# Design review: an antibody Fv against an SCP2 domain-containing protein

Target, an SCP2 domain-containing protein from Actinomycetes: MIFFSTDWAEAVRGAVDAGPDDALRATKLETYWGWIDQARADYGESWALGRCKPDGHTDYLLLRWERGHCVAATVTATPSEATYVLSADAQTWHDLLAGEDTGRIVMYRRLRLERGEVLSFFRIIYFFVESVAAIGRVPATLDA

Starting Fv: VH: QITLKESGPTLVKPTQTLTLTCTFSGFSSDAHYLADSWIRQPPGKALEWLASILLEDLKAYNPSLKSRLTVTKDTSKNQVVLTMTNMDPVDTATYYCARGLIDYFFYWGQGTLVTVSS VL: DIQMTQSPSSLSTSVGDRVTITCRASQDINNELAWYQQKPGKAPKLLIYDATSLQSGVASRFSGSGSGTDFTFTISSLQPEDVATYFCQQAFEPPATFGQGTKLEIK

Structure prediction before any mutation:
């Protein structure tokens, strides 16, 4: 699937909505997943994740949550009215797809919060981090 | 009742290793996303960030001091420990622990003055 | 490292006056700036984060503004309990760096 294509976005929606499988859950303590499950349970906000391309344009993966389910994933030219808007350069997206630790990418500001209330965002940070990690596990071709 | 309490020696000789412990209390379900930090203030000078830790394994250090600093966290004890090697009189400062986001310091301990002298 | 320059270094004014303190970052830090109050012998207290967001429990006479490199902290009407040193701090990237402070006194 071509990175930031409609087919890729739908695969992302499915992967993010499915959440971690049993093998992934076994890699962390139950309390970690408990925090994530609690943050997700009634989650109804939206995220716009920007890819800043070398030509200066940015496109966005827009994810929408309803009652703890990722119900839509679309590619847009604008962040729309997303609750949280984040952006990253092309190298950061490449590193994410190559398996770089998503927690470090987010916490060291490589995927940077551009819009949204910072304290509210960090309250759900591990739910966000694991969702982005799920994006990174969806197969994609970077040359589009 | 949110509290942060620094503990450790108040007098250290040059070349010795300083070990400071911060004990947190009154934080319940929101502690998991908060990072813990050490920040010092030399007398009459600006605050200087030393180190931060999240989830016992994500650590960051001030690059100018990285070779001398170690931060660890024991979540079961609600404690964060700073170790600073090869102390020098210029390291005399009030040492604070803080809890917040990485790079925002929402809650501070009262601080402990550490004097480095012979 | 991002350097933070505060102005003025000290300020003496009257109860009820409007107080303005400025902070300049050595590079664009978006809105990622905090303001702290530190009373003598006490730890710093966070007043404002993200340049304009008031921390819970902080009086509404305190406010912040600015983005990019130039930031302003304001006390709309100075109260006696506001005697303190005030610091800015950039939260844009490690290492976190602080201004040298502004000592505020009552005439």
């Amino acid at each position: 699937m071509i990175f930031f294509s409609t087919d890729w976005a739908e695969a992302v929606r499915g992967a993010v909505d499915a959440g971690p499988d049993d093998a992934l859950r076994a890699t962390k303590l139950e309390t970690y997943w408990g925090w994530i499950d609690q943050a997700r349970a009634d989650y109804g906000e939206s995220w716009a994740l920007g890819r800043c391309k070398p030509d200066g344009h940015t496109d966005y993966l827009l994810l929408r949550w309803e009652r703890g389910h990722c119900v839509a994933a679309t590619v847009t030219a604008t962040p729309s009215e997303a609750t949280y808007v984040l952006s990253a350069d092309a190298q950061t997206w490449h590193d994410l797809l190559a398996g770089e630790d998503t927690g470090r990418i987010v916490m060291y500001r490589r995927l940077r919060l551009e819009r949204g209330e910072v304290l509210s965002f960090f309250r759900i940070i591990y739910f966000f981090v694991e969702s982005v990690a799920a994006i990174g596990r969806v197969p994609a071709t970077l040359d589009a | 009742q949110i509290t942060l309490k620094e503990s450790g020696p108040t007098l250290v000789k040059p070349t010795q290793t300083l070990t400071l412990t911060c004990t947190f209390s009154g934080f319940s379900s929101d502690a998991h996303y908060l990072a813990d930090s050490w920040i010092r203030q030399p007398p009459g000078k600006a605050l200087e960030w030393l180190a931060s830790i999240l989830l016992e394994d994500l650590k960051a250090y001030n690059p100018s001091l990285k070779s001398r600093l170690t931060v660890t966290k024991d979540t079961s004890k609600n404690q964060v420990v700073l170790t600073m090697t090869n102390m020098d009189p210029v390291d005399t400062a009030t040492y604070y622990c803080a809890r917040g986001l990485i790079d925002y310091f929402f809650y501070w301990g009262q601080g402990t003055l550490v004097t480095v002298s012979s | 490292d991002i350097q933070m320059t505060q102005s003025p270094s000290s300020l003496s004014t009257s109860v009820g006056d409007r107080v303005t303190i400025t902070c300049r970052a050595s590079q664009d830090i978006n809105n990622e700036l905090a303001w702290y109050q530190q009373k003598p012998g006490k730890a710093p207290k966070l007043l404002i984060y993200d340049a304009t967001s008031l921390q819970s429990g902080v009086a509404s006479r305190f406010s912040g503004s600015g983005s990019g490199t130039d930031f302003t902290f304001t006390i709309s009407s100075l109260q006696p309990e506001d005697v303190a040193t005030y610091f800015c701090q950039q939260a844009f990237e490690p290492p976190a760096t602080f201004g040298q402070g502004t000592k505020l006194e009552i005439k």

Numbering is sequential along each chain, and residues without a VH or VL label belong to the target. The site was mostly helical, with a hydrophobic surface that included Tyr32, Trp35, Met107, Tyr108, Val118, Leu119, Phe122 and Tyr126. Arg109, Arg112, Glu114 and Glu117 formed a charged stretch of loop and strand. At the start, the VH loops covered most of the hydrophobic surface, while VL met Arg109 and Arg112.

All structures and outcomes here were computed, and none was measured by experiment. Each step mutated the best design so far, called the parent.

## Step 1: VL Tyr49 to Val

Mutating VL Tyr49 to Val was predicted to hurt binding greatly, and the parent was kept. This framework tyrosine had rested against Val118, whereas the shorter valine found no steady contact. VH Phe106 also lost Leu119, and VL Glu32 lost its salt bridge to Arg112, suggesting that the ring supported the surrounding interface.

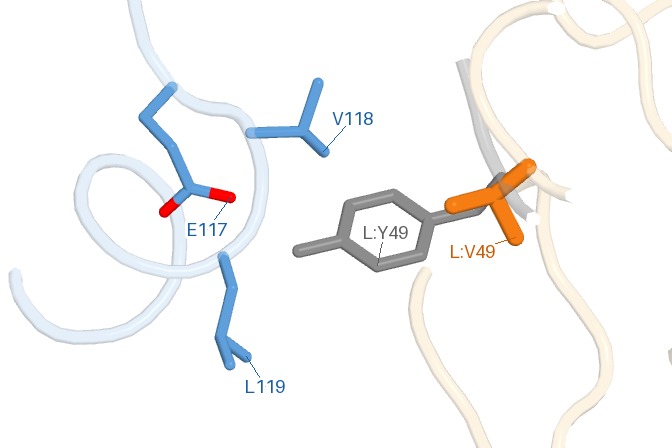
VL Tyr49 (gray) to Val (orange), with target Glu117, Val118 and Leu119 in blue. Here and below, any dashes link polar atoms that lie close in one sampled model; the text follows the consensus of the predictions, so the two can differ.

## Step 2: VH Tyr33 to Phe, Leu101 to Met and Tyr104 to Ile; VL Asp50 to Asn

In the predictions, this variant performed far worse than the parent and was dropped. VH Tyr33 in CDR-H1 had contacted Phe122 and Arg123, and VH Leu101 in CDR-H3 had contacted Val118 and Phe122. VL Asp50 had only grazed Val118, while VH Tyr104 had no stable partner. The variant could not be placed reliably on the target, so its contacts offered no explanation.

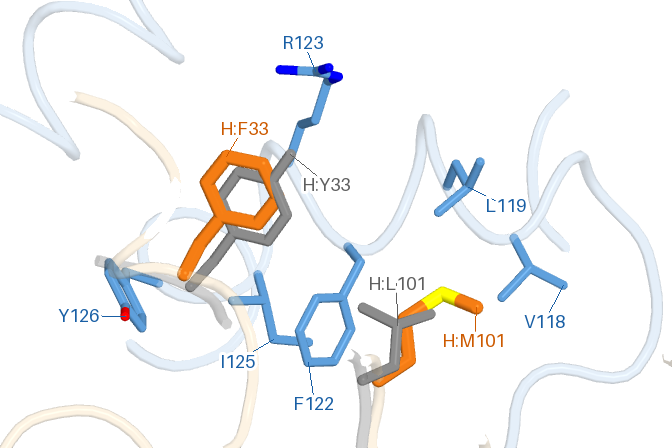
VH Tyr33 to Phe and Leu101 to Met, with target Val118, Phe122, Arg123 and their neighbours.

## Step 3: VH Leu101 to Val

With VH Leu101 to Val introduced, predicted affinity rose, and the variant became the parent. This CDR-H3 side chain kept Phe122 and exchanged Val118 for Leu119. A compact, branched hydrophobic residue probably fitted better against this helix.

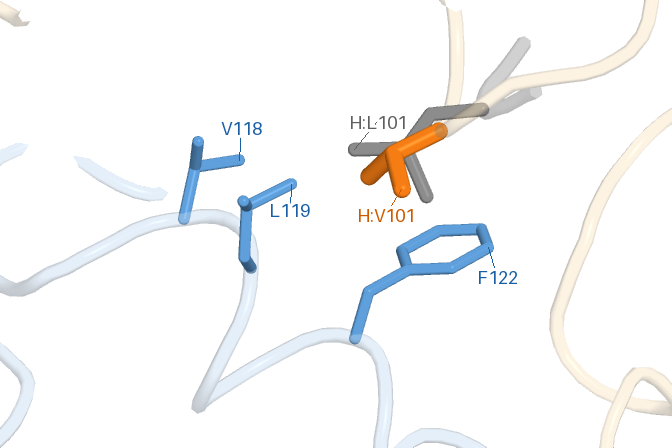
VH Leu101 to Val, with target Val118, Leu119 and Phe122.

## Step 4: VL Phe92 to Arg

For VL Phe92 to Arg, the computed verdict was improved binding, and the mutation was carried forward. In CDR-L3, phenylalanine had lain against Arg112 and made a backbone hydrogen bond to it. Arginine kept both, adding a backbone hydrogen bond to Arg109 and a salt bridge to Glu114.

Nearby, VL Asn30 bonded to the Glu114 backbone, VL Pro94 reached Tyr108, and VL Glu93 replaced VL Glu32 as the salt-bridge partner of Arg112. These gains apparently outweighed having another positive charge beside Arg112.

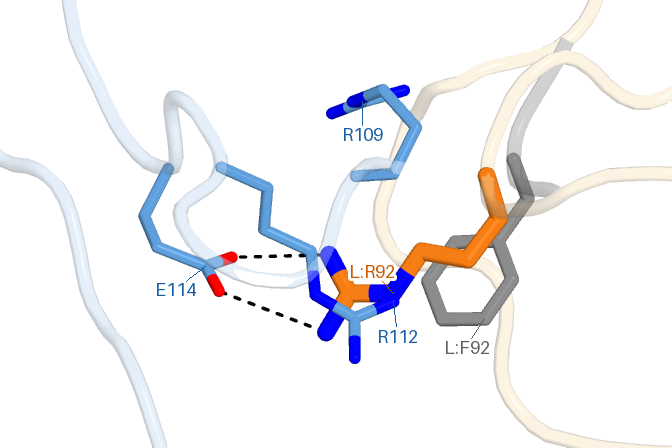
VL Phe92 to Arg, with target Arg109, Arg112 and Glu114.

## Step 5: VH His32 to Asn and Leu55 to Pro; VL Arg92 to Tyr

This variant's expected affinity sank far below the parent's, so it was set aside. VH Asn32 preserved the histidine's contacts with Trp35 and Tyr126. In CDR-H2, VH Leu55 had covered Tyr32, Trp35 and Tyr126, but proline only brushed the last two. VL Tyr92 held Arg112 while giving up the Glu114 salt bridge and the Arg109 backbone bond. Losses on either chain could have been responsible.

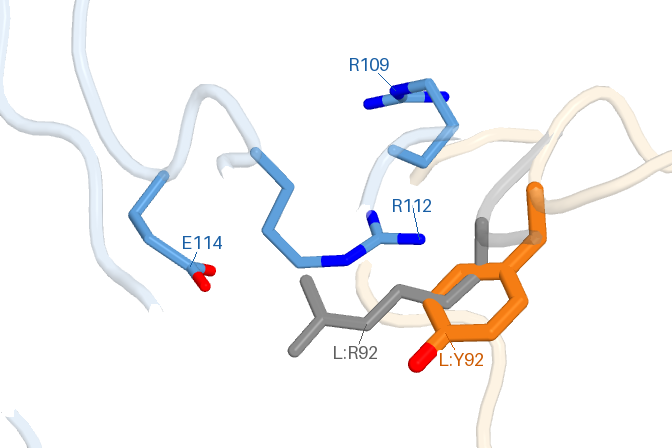
VL Arg92 to Tyr, with target Arg109, Arg112 and Glu114.

## Step 6: VL Arg92 to Lys

Benchmarked against the parent, VL Arg92 to Lys ranked far lower for predicted binding and was not kept. Lysine still lay against Arg112 and retained the backbone bond to Arg109, but lost the one to Arg112 and the salt bridge to Glu114. The links from VL Asn30 to Glu114 and VL Glu93 to Arg112 also went. Positive charge alone seemed insufficient, perhaps because this network needed arginine's reach and broad guanidinium group.

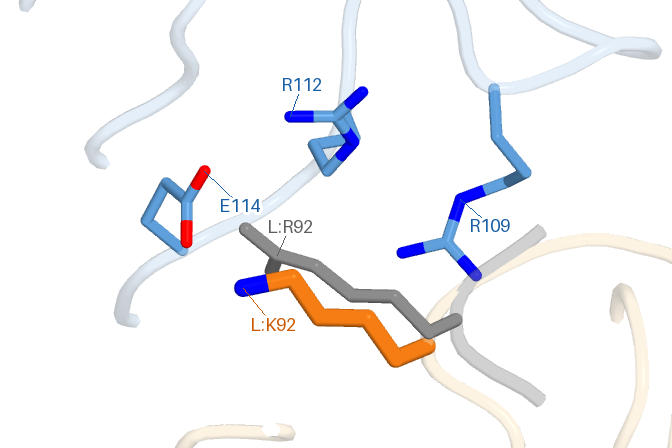
VL Arg92 to Lys, with target Arg109, Arg112 and Glu114.

## Step 7: VH His32 to Asn, Leu55 to Pro and Ile102 to Leu

Together these mutations were predicted to help binding, and all three entered the parent. VH Asn32 again kept the histidine's contacts, while VH Pro55 left the leucine's aromatic partners for Met107. In CDR-H3, VH Leu102 retained Arg109 and Phe122 and added Val118. CDR-H2 contacts shifted too, with VH Leu54 turning to Tyr108 and VH Glu56 meeting Tyr126.

The first two mutations had also appeared in step 5, so their effect may have depended on context. Those variants differed at both VH 102 and VL 92, leaving the cause unresolved.

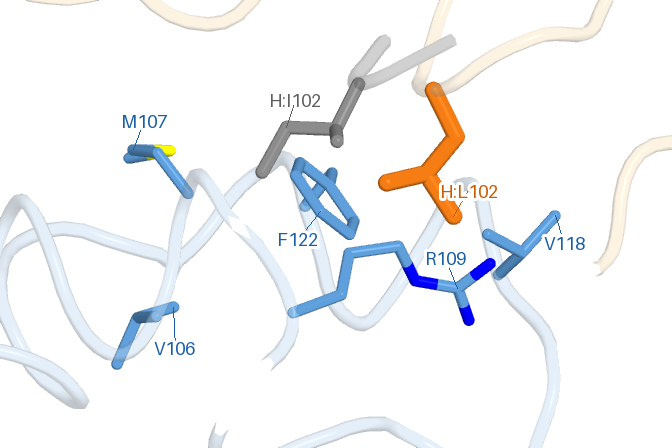
VH Ile102 to Leu, with target Val106, Met107, Arg109, Val118 and Phe122.

## Step 8: VL Arg92 to Glu

Against the target, VL Arg92 to Glu was modelled to perform worse than the parent, and arginine stayed. Glutamate formed a salt bridge with Arg112 and added a backbone bond to Arg109. However, the Glu114 salt bridge disappeared, as did the bond from VL Asn30 to the Glu114 backbone. Complementing Arg112 apparently did not make up for loosening the hold on Glu114.

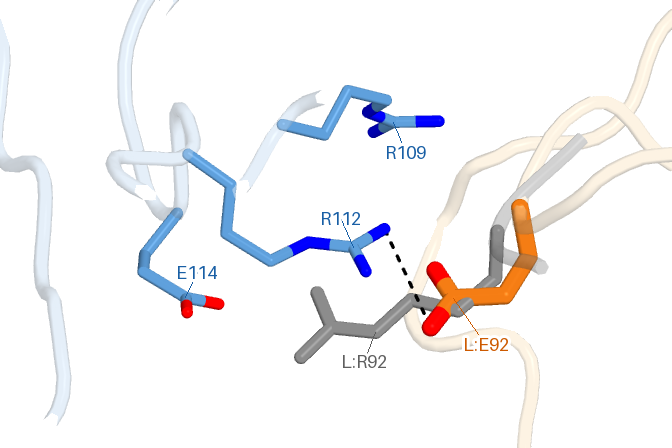
VL Arg92 to Glu, with target Arg109, Arg112 and Glu114.

## Step 9: VH Leu54 to Tyr, Glu56 to Leu and Leu58 to Ile; VL Arg92 to Tyr

With these mutations introduced, computed affinity rose, and the variant became the parent. VH Tyr54 contacted Met107 where leucine had met Tyr108. VH Leu56 removed a negative charge near Asp101, kept Tyr126 and added Tyr32 and Val129. VH Ile58 retained Arg104, Met107 and Tyr108 and gained Gly103. VL Tyr92 lost the Glu114 salt bridge but held Arg112 without charge repulsion.

Fuller hydrophobic coverage by CDR-H2 plausibly offset that loss and the loss of CDR-H3 contacts with Val118, although no mutation was tested alone.

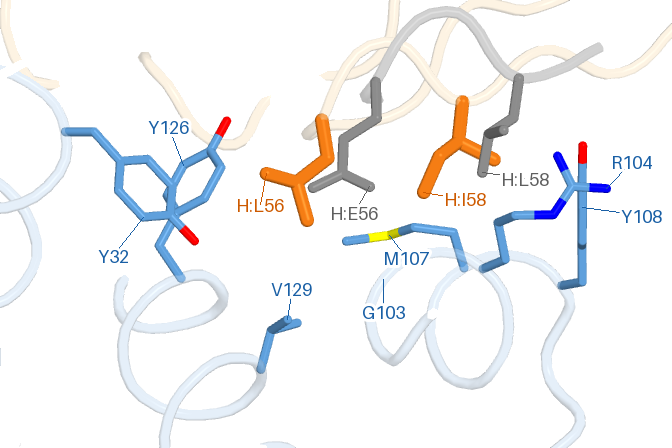
VH Leu58 to Ile and Glu56 to Leu, with target Tyr32, Gly103, Arg104, Met107, Tyr108, Tyr126 and Val129.

## Step 10: VL Asn31 to Lys

For VL Asn31 to Lys, the prediction was essentially unchanged binding, and the parent stood. Neither residue at this CDR-L1 position made lasting contact with the target, which probably explained why the added charge mattered so little.

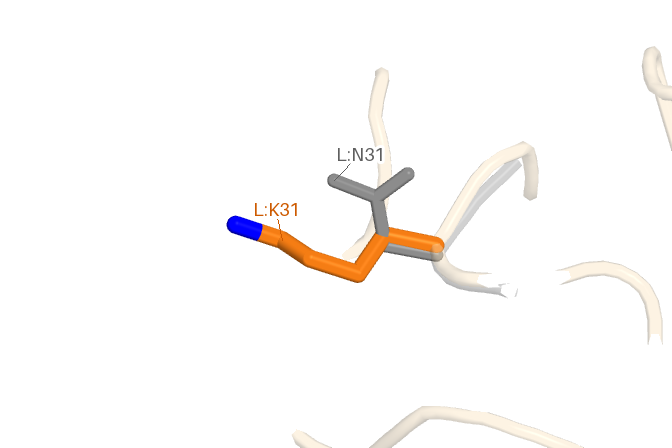
VL Asn31 to Lys, with no target residue near enough to be drawn.

## Step 11: VH Leu56 to Tyr

The expected affinity of the VH Leu56 to Tyr variant stayed about level with the parent's, so leucine remained. Tyrosine kept Tyr32, Tyr126 and Val129, reached Gly103 and Met107, and hydrogen-bonded to Tyr32. Elsewhere, VL Asp50 came near the similarly charged Glu117. The site seemed to have room for a ring, but the contacts did not clearly explain the absence of a gain.

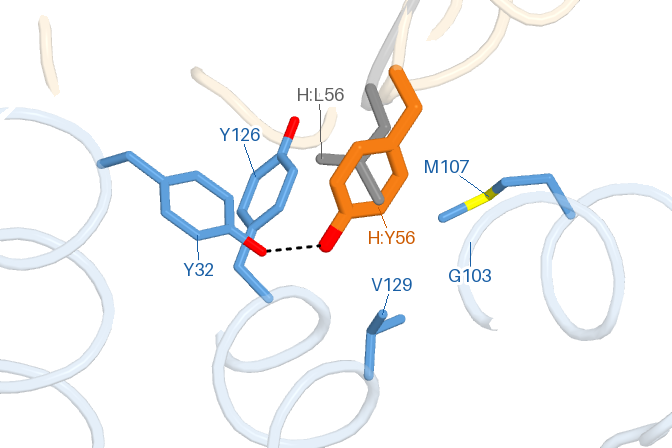
VH Leu56 to Tyr, with target Tyr32, Gly103, Met107, Tyr126 and Val129.

## Step 12: VH Tyr54 to Asp

Compared with the parent, VH Tyr54 to Asp ranked far lower for modelled binding and was discarded. Tyrosine had sat against Met107, whereas aspartate only skimmed Met107 and Tyr126. VH Pro55 also lost Met107 and VH Leu56 lost Val129, although VH Leu102 regained Val118. A short, charged side chain probably suited this hydrophobic patch poorly and unsettled its CDR-H2 neighbours.

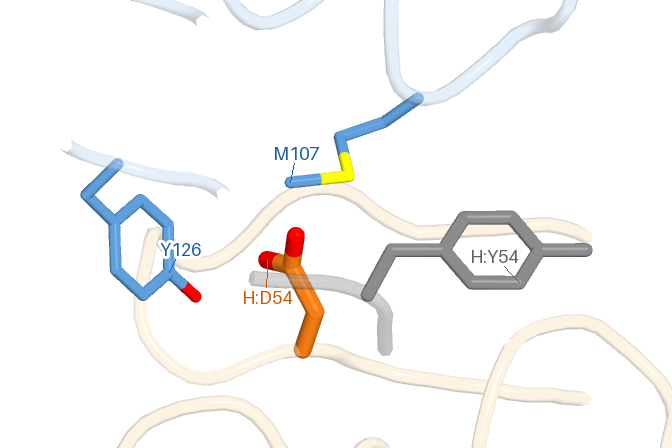
VH Tyr54 to Asp, with target Met107 and Tyr126.

## Step 13: VH Tyr54 to Met and Val101 to Ser; VL Tyr92 to Gln

This combination was predicted to hurt binding severely and was not adopted. VH Met54 kept Met107 and added Tyr108, while VH Ser101 kept Phe122 but lost Leu119. VL Gln92 retained the backbone bond to Arg112 and replaced the ring's packing with another hydrogen bond.

VH Asp103 gained a salt bridge to Arg109, but VL Glu32 lost its bridge to Arg112, VL Tyr49 lost Leu119, and VH Leu56 lost Val129. Reduced nonpolar contact was a plausible cause, though no single mutation could be blamed.

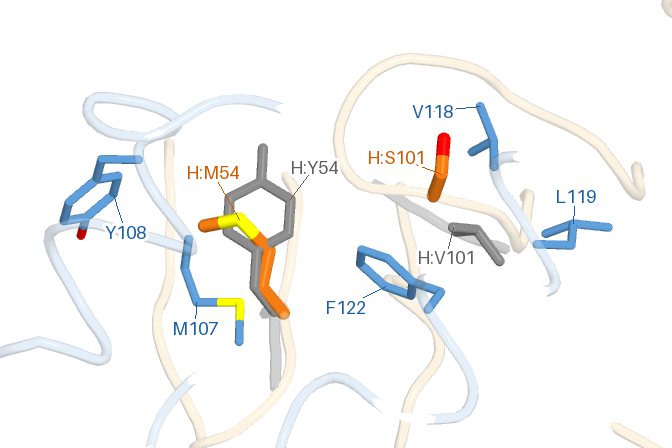
VH Val101 to Ser and Tyr54 to Met, with target Met107, Tyr108, Val118, Leu119 and Phe122.

## Step 14: VH Asn32 to Ser, Leu56 to Arg and Ile58 to Leu; VL Tyr49 to Phe

This variant performed far worse than the parent in the predictions and went no further. VH Ser32 kept Trp35 and the backbone bond to Tyr126 but no longer nestled against that residue. VH Arg56 left Tyr32, Tyr126 and Val129 for Gly103 and a salt bridge to Asp101, close to the positive Lys28. VH Leu58 lost Gly103, and VL Phe49 stayed on Val118 and Leu119 but touched Glu117 without a hydrogen bond.

VH Tyr54, VH Pro55 and VH Lys59 also lost their respective holds on Met107, Tyr126 and Tyr108. Disruption of CDR-H2 may have dominated, but the mutations' effects could not be separated.

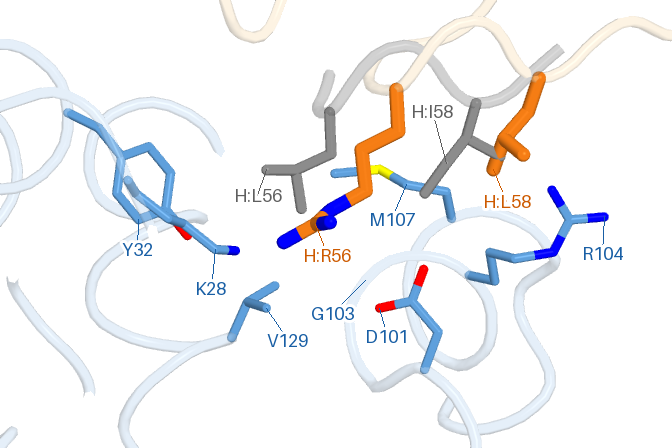
VH Leu56 to Arg and Ile58 to Leu, with target Lys28, Tyr32, Asp101, Gly103, Arg104, Met107 and Val129.

## Step 15: VH Tyr54 to Asn, Ile58 to Gln and Leu102 to Ile; VL Ala91 to Ser

Set against the parent, this variant ranked far lower for predicted binding and was dropped. VH Asn54 made only glancing contact with Met107, and VH Gln58 kept Met107 and Tyr108 but lost Gly103 and Arg104. As in step 12, VH Pro55 lost Met107 and VH Leu56 lost Val129.

VH Ile102 added Val118, and VL Ser91 turned a faint contact with Arg109 into a backbone hydrogen bond. These gains may have been too small to offset a more polar CDR-H2, although no mutation was isolated.

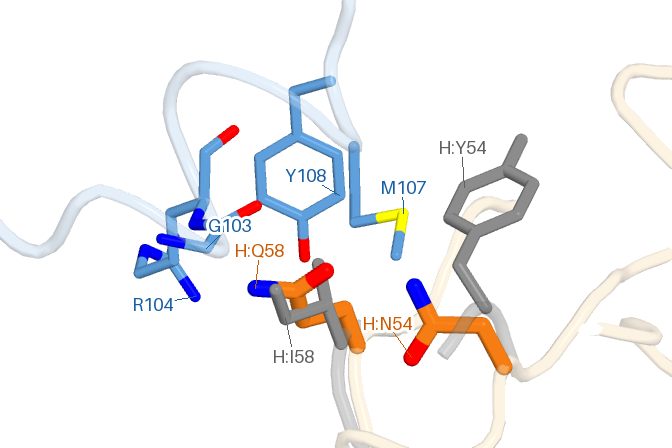
VH Ile58 to Gln and Tyr54 to Asn, with target Gly103, Arg104, Met107 and Tyr108.

## The final design

The best design came from step 9. It ranked far above the start for predicted binding, with a confidently modelled interface. It carried VH His32 to Asn, Leu54 to Tyr, Leu55 to Pro, Glu56 to Leu, Leu58 to Ile, Leu101 to Val and Ile102 to Leu, together with VL Phe92 to Tyr.

Final Fv: VH: QITLKESGPTLVKPTQTLTLTCTFSGFSSDANYLADSWIRQPPGKALEWLASIYPLDIKAYNPSLKSRLTVTKDTSKNQVVLTMTNMDPVDTATYYCARGVLDYFFYWGQGTLVTVSS VL: DIQMTQSPSSLSTSVGDRVTITCRASQDINNELAWYQQKPGKAPKLLIYDATSLQSGVASRFSGSGSGTDFTFTISSLQPEDVATYFCQQAYEPPATFGQGTKLEIK

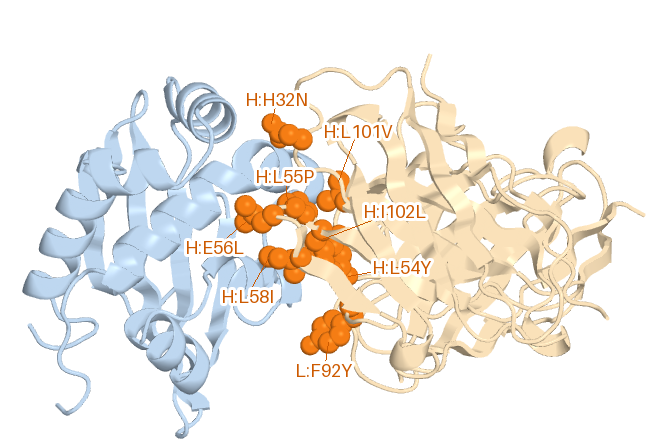
The final complex, with the target in pale blue, the binder in pale orange and side chains that differ from the start as orange spheres.

## What this target wants

The predictions favored hydrophobic coverage of the helices. In CDR-H2, that meant a large uncharged residue at VH 54 against Met107, leucine or tyrosine at VH 56 against Tyr32, Tyr126 and Val129, and an aliphatic residue at VH 58. Compact valine was preferred to leucine at VH 101, beside Leu119 and Phe122. VH Asn32, Tyr33, Pro55 and Leu102 extended this surface, though they, like VH 58, were varied only in combinations.

On VL, the predictions favored keeping the tyrosine at position 49 against Glu117, Val118 and Leu119. VL Glu32 paired with Arg109 and Arg112, and VL Asn30 bonded to Glu114. At VL 92, arginine outranked phenylalanine, lysine and glutamate, while tyrosine was carried forward only alongside a remodelled CDR-H2.

The predictions argued against aspartate at VH 54 and valine at VL 49 and, less directly, against other small polar or charged replacements in the hydrophobic core of the VH interface. New salt bridges and hydrogen bonds did not rescue variants that gave up this nonpolar contact.